# Binder swaps against a cytidine deaminase

The target is a cytidine deaminase from the PVC group.

Target sequence: MKKVSLSELSAGDRRLVQAAIAIRQKAYAPFSQYKCGAALRDIKNRIHVGCNIETIDFTLTTHAEMDAINGMIKTGTFQLKALACAVQSSSGYALPCGLCRQKIREFATGPDARIIAINLTKQGKIRHISVTTIGEIYPLPFTPAGLT

Starting binder: GSATVTTDGDVATLTDDDDPDDTLTFDAAEKTLTITADATESELAVYADVLKNPEKKKESLAIMFGEEGAAFAEKVPSGDWAVDPATNTIKLTD

All structures and binding effects here are a model's predictions, not measurements.

## Design 1: E55D+I63L

Problem: The starting binder is the incumbent, the best design so far. How does it respond to E55D+I63L, both in its second helix?

Solution: Predicted binding is sharply reduced. Binder I63 nestles against target L6, V17, Q18 and I126, whereas leucine gains R14 but loses V17 and I126. Position 55 makes no lasting contact either way. Leucine's different branching may suit this largely hydrophobic patch poorly, although neither swap is isolated.

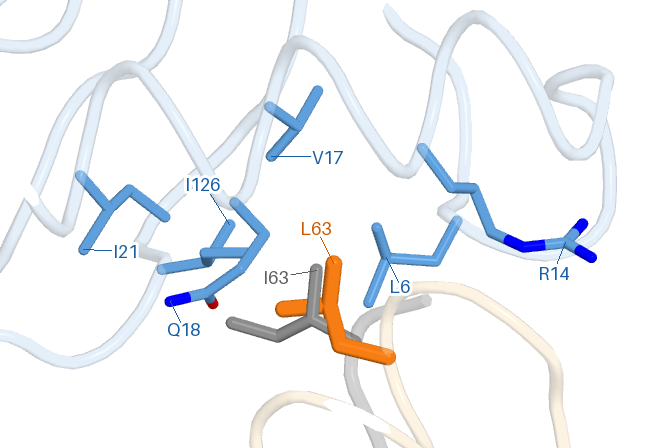
I63L near target L6, R14, V17, Q18 and I126, with the old side chain gray, the new one orange and target residues blue. Each close-up shows one of several predicted models, with close polar atoms joined by dashes; the text follows the consensus of the predictions, so the two can differ.

## Design 2: D16S+D49Y

Problem: What happens when D16S+D49Y replaces aspartates in the binder's second strand and first helix?

Solution: Predicted binding is essentially unchanged, so the incumbent stays. The aspartates' salt bridges to target R14 and K26 disappear. Serine only grazes target A11, while tyrosine lies against Q25 and K26, and binder D18 picks up A11. Either the bridges contribute little or the new contacts compensate.

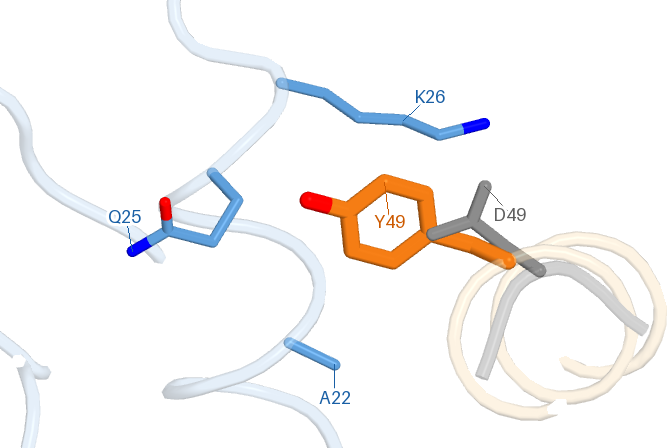
D49Y beside target A22, Q25 and K26.

## Design 3: S42V+I63M

Problem: How does the binder fare with S42V in its first helix and I63M in its second?

Solution: It ranks far lower, and the model cannot place it reliably. In the incumbent, S42 skims target I47, H48 and V49, and I63 sits against the patch around L6. Flexible methionine may fit that patch less well, but valine could also be responsible.

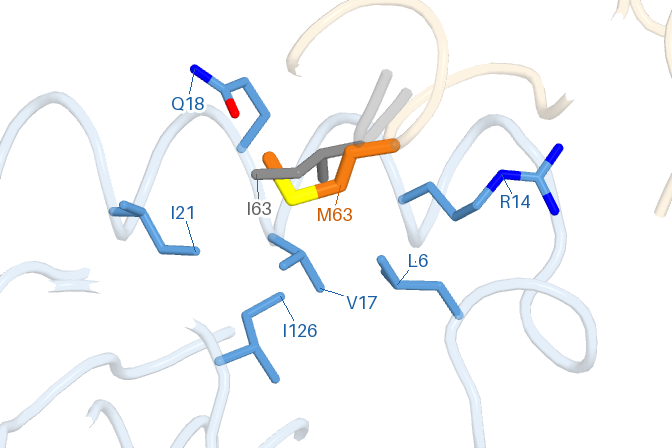
I63M among target L6, V17, Q18 and I126.

## Design 4: I35P

Problem: What does I35P do in the binder's fourth strand?

Solution: The design ranks about level and is not adopted. Isoleucine only brushes target R15, and proline has no steady partner. Proline often disrupts strands, but the model tolerates it here, perhaps because this position contributes little to the interface.

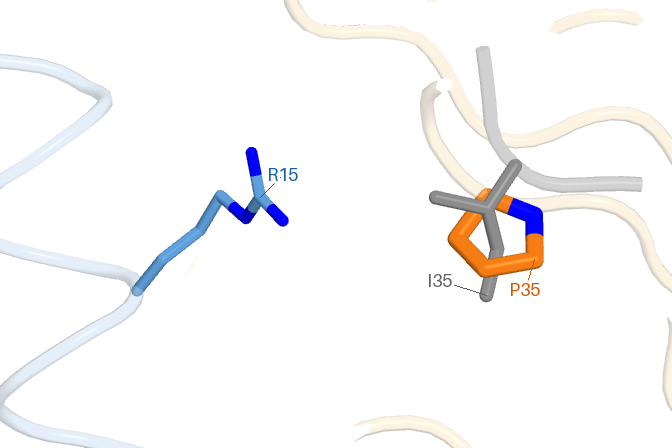
I35P next to target R15.

## Design 5: Y47E

Problem: Y47E trades an aromatic ring for an acid in the binder's first helix. What follows?

Solution: The binder is predicted to bind far more weakly, with no dependable placement. Tyrosine's faint contact with target R15 does not explain such a loss. The ring may support the binder's own fold, or the new charge may sit badly near its acidic E43.

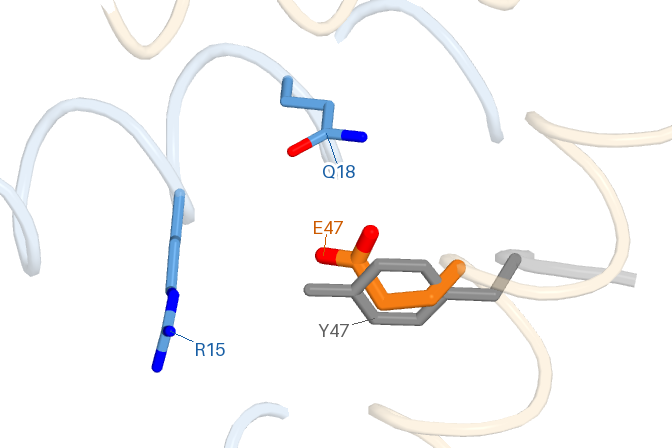
Y47E near target R15 and Q18.

## Design 6: D16S+A37I

Problem: How does D16S perform alongside the binder loop swap A37I?

Solution: This pair ranks much lower. Serine again gives up the salt bridge to target R14, while position 37 only grazes target R15 before and after. Since D16S was tolerated in design 2, suspicion falls on isoleucine's bulk, though the contacts do not confirm this.

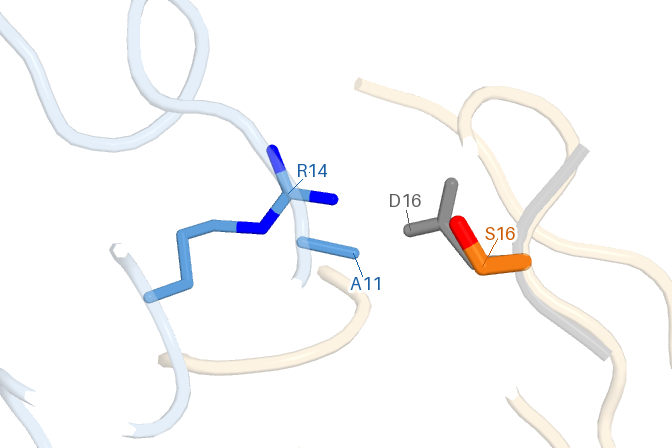
D16S beside target A11 and R14.

## Design 7: M64L

Problem: What is the effect of M64L in the binder's second helix?

Solution: Predicted binding is improved, and this becomes the incumbent. Both residues rest against target R15 and Q18 and make a backbone hydrogen bond to R14. Elsewhere, binder A3 gains target S10 and A11, and binder L14 gains A11, while the bridge from binder D16 to target R14 disappears. Leucine, less flexible than methionine, may seat the binder better.

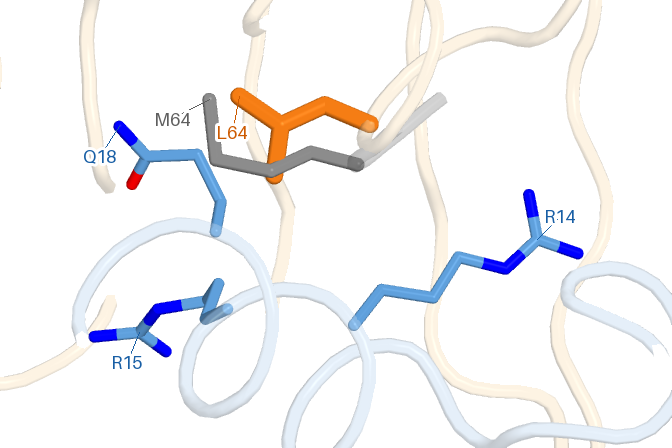
M64L against target R14, R15 and Q18.

## Design 8: I35T+V46Y

Problem: Where does the M64L incumbent stand after I35T+V46Y, in its fourth strand and first helix?

Solution: It is predicted to bind much more weakly. Binder V46 touches target V49; tyrosine instead reaches Q18, A19 and A22, hydrogen bonding to the first two. Meanwhile, binder T40 loses its bond to target I47, and binder E55 a salt bridge to target K125. Position 35 still just skims R15 and earlier tolerated proline, so the large ring is the likelier culprit.

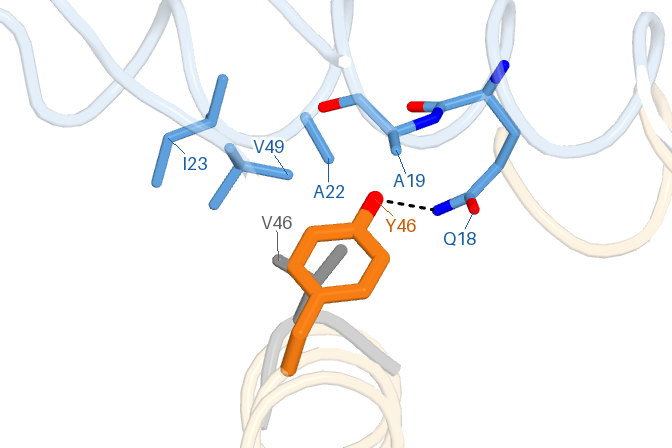
V46Y among target Q18, A19, A22 and V49.

## Design 9: L14Y+I63L

Problem: What comes of pairing L14Y, in the binder's second strand, with I63L?

Solution: The ranking falls steeply. Binder L14 contacts target A11 and R14; tyrosine keeps A11, hydrogen bonds to its backbone and exchanges R14 for R15. Leucine at 63 again loses target I126, and binder S60 loses a hydrogen bond to target Q18. The repeat points toward I63L without clearing L14Y.

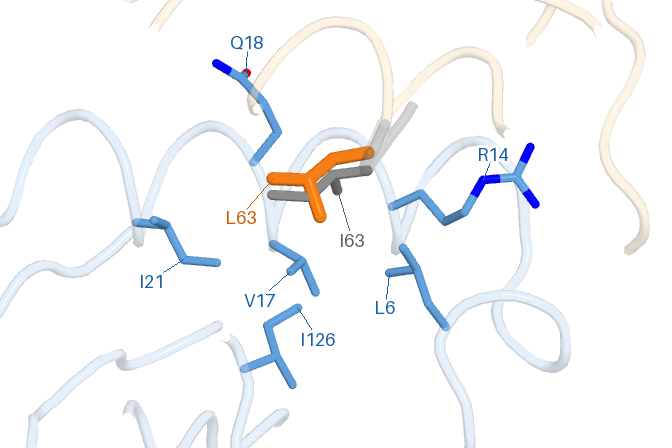
I63L near target L6, Q18 and I126.

## Design 10: A3L

Problem: A3L enlarges a side chain in the binder's first strand. How does the design rank?

Solution: It ranks far below the incumbent, and its position on the target becomes uncertain. Alanine sits against target S10 and A11, where a loop enters a helix. That close approach probably leaves room for a methyl group but not for leucine.

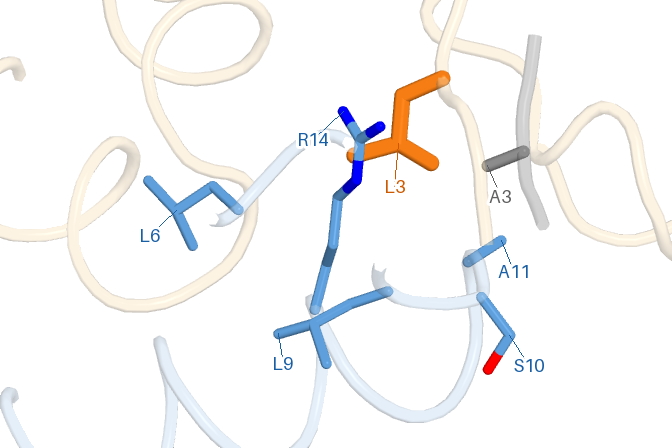
A3L laid onto the earlier design's pose, near target L9, S10 and A11.

## Design 11: Y47W+L64E

Problem: What does Y47W+L64E, with a swap in each binder helix, do to the prediction?

Solution: Predicted binding is greatly reduced, and no trustworthy complex emerges. In the incumbent, Y47 leans on target Q18, and L64 on R15 and Q18. Despite the nearby arginines, glutamate may be a poor substitute for nonpolar packing, or tryptophan may crowd the site. The pair cannot separate these possibilities.

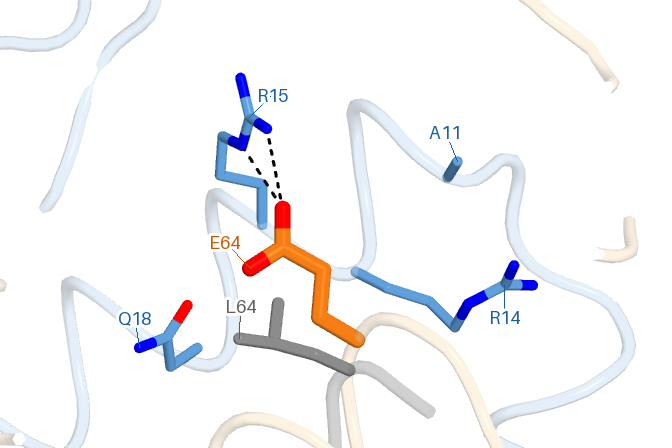
L64E near target R14, R15 and Q18.

## Design 12: A37V+L64M

Problem: How does the binder do with A37V in a loop and L64M restoring the original methionine?

Solution: It ranks lower. Methionine keeps leucine's contacts, but binder A3 and L14 lose those with target S10 and A11 that arrived in design 7. Valine loses alanine's slight touch on target R15. This fits a preference for leucine at 64, though valine may contribute.

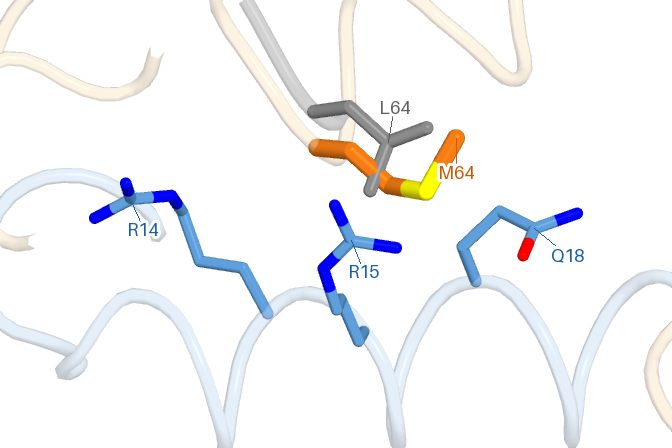
L64M against target R14, R15 and Q18.

## Design 13: T40S

Problem: T40S removes a methyl group from a binder loop. What is the result?

Solution: Predicted binding holds about steady, and the incumbent remains. Serine loses threonine's packing against target R46 but preserves the hydrogen bond to the backbone of I47, which binder S42 now also engages. The shared hydroxyl seems to matter more than the methyl.

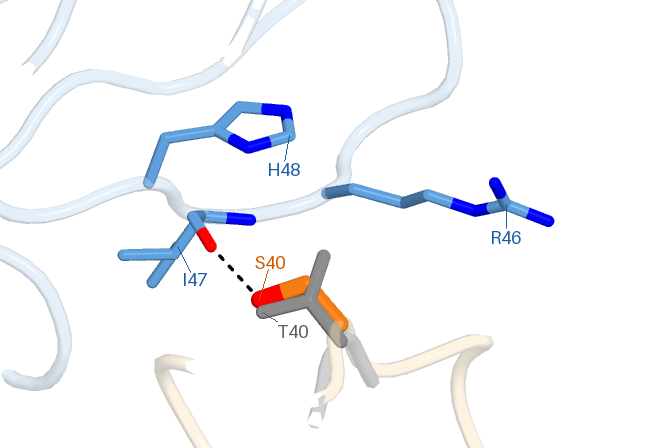
T40S beside target R46, I47 and H48.

## Design 14: E43R

Problem: What happens when E43R reverses a charge in the binder's first helix?

Solution: The design is predicted to bind far more weakly, and the model settles on no convincing arrangement. Glutamate forms a salt bridge with target R15 and lies against I47. Arginine would put positive charge beside R15, plausibly turning attraction into repulsion.

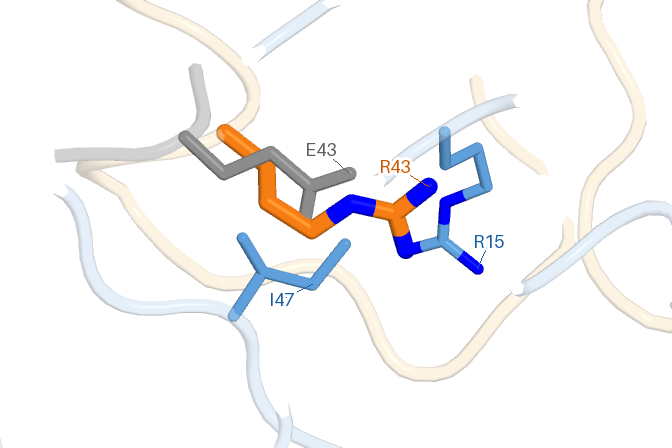
E43R laid onto the earlier design's pose, near target R15 and I47.

## Design 15: S2K+L92K

Problem: How does the binder respond to S2K+L92K, in its opening loop and sixth strand?

Solution: It is predicted to bind more tightly and becomes the incumbent. Serine only skims target L9, S10 and A11, whereas the longer lysine rests against S10. Binder L24 gains target R15, while binder L14 loses target R14. Position 92 has no steady contact either way. S2K offers the more direct explanation, but neither swap is tested alone.

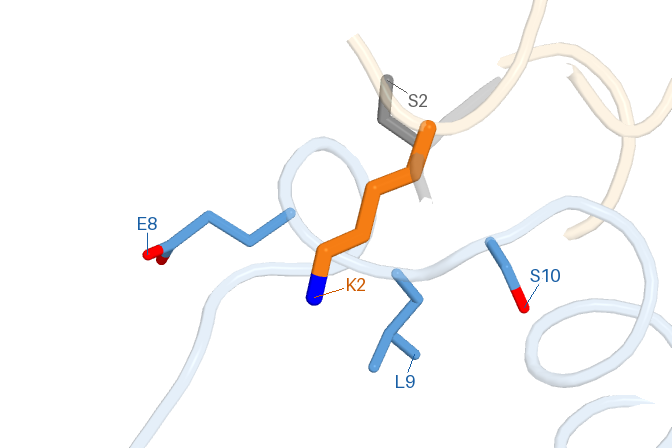
S2K beside target E8, L9 and S10.

## Design 16: E43Q+Y47F

Problem: What does E43Q+Y47F, removing a charge and a hydroxyl from the binder's first helix, do to this incumbent?

Solution: Predicted binding drops a long way. Glutamine keeps target I47 but loses the salt bridge to R15, while phenylalanine retains tyrosine's contact with Q18. The binder shifts, and its A3 and L14 leave target A11. Together with E43R, this suggests the acid matters, although Y47F may share the blame.

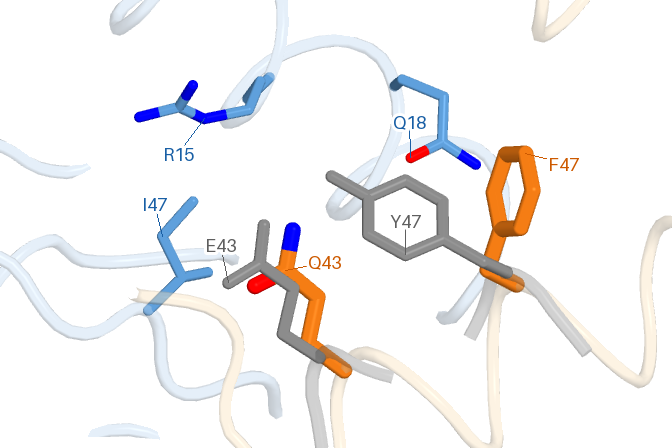
E43Q+Y47F near target R15, Q18 and I47.

## The resulting binder

Design 15 is the overall best. Carrying S2K+M64L+L92K, it ranks far higher than the start, with a confidently predicted interface.

Final binder: GKATVTTDGDVATLTDDDDPDDTLTFDAAEKTLTITADATESELAVYADVLKNPEKKKESLAILFGEEGAAFAEKVPSGDWAVDPATNTIKKTD

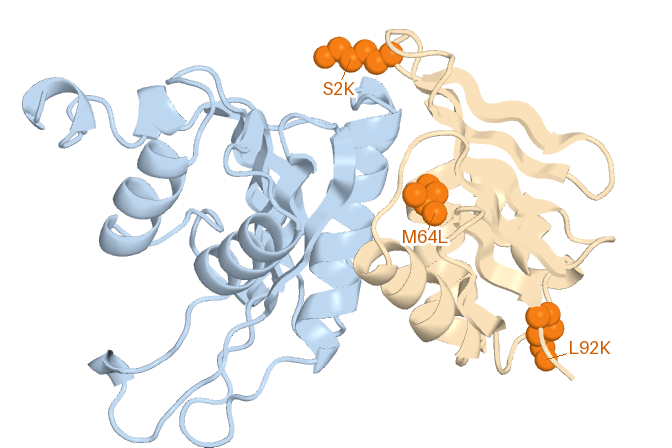
The final complex, with the target pale blue, the binder pale orange and side chains that differ from the start as orange spheres.

## What this target wants

The predictions favor close nonpolar packing around the target helix bearing R14, R15 and Q18. Leucine is preferred to methionine at binder position 64. Isoleucine appears to suit 63, against target L6, V17, Q18 and I126, although its replacements always come with another swap.

They also favor an acid at binder 43, which joins binder D22 in pairing with target R15, and tyrosine at 47, against target Q18. At binder 40, either threonine or serine supplies a hydroxyl for the backbone of target I47. Near target S10 and A11, the preference is for a small residue at binder 3, with lysine at 2 possibly helping. Binder 35 tolerates proline, and the acids at 16 and 49 appear negotiable.

The clearest swaps to avoid are A3L, E43R and Y47E. Extra bulk at binder 14, 37 or 46 and an acid at 64 are also suspect, on evidence from paired swaps. Added hydrogen bonds alone do not improve predicted binding when the surrounding fit suffers.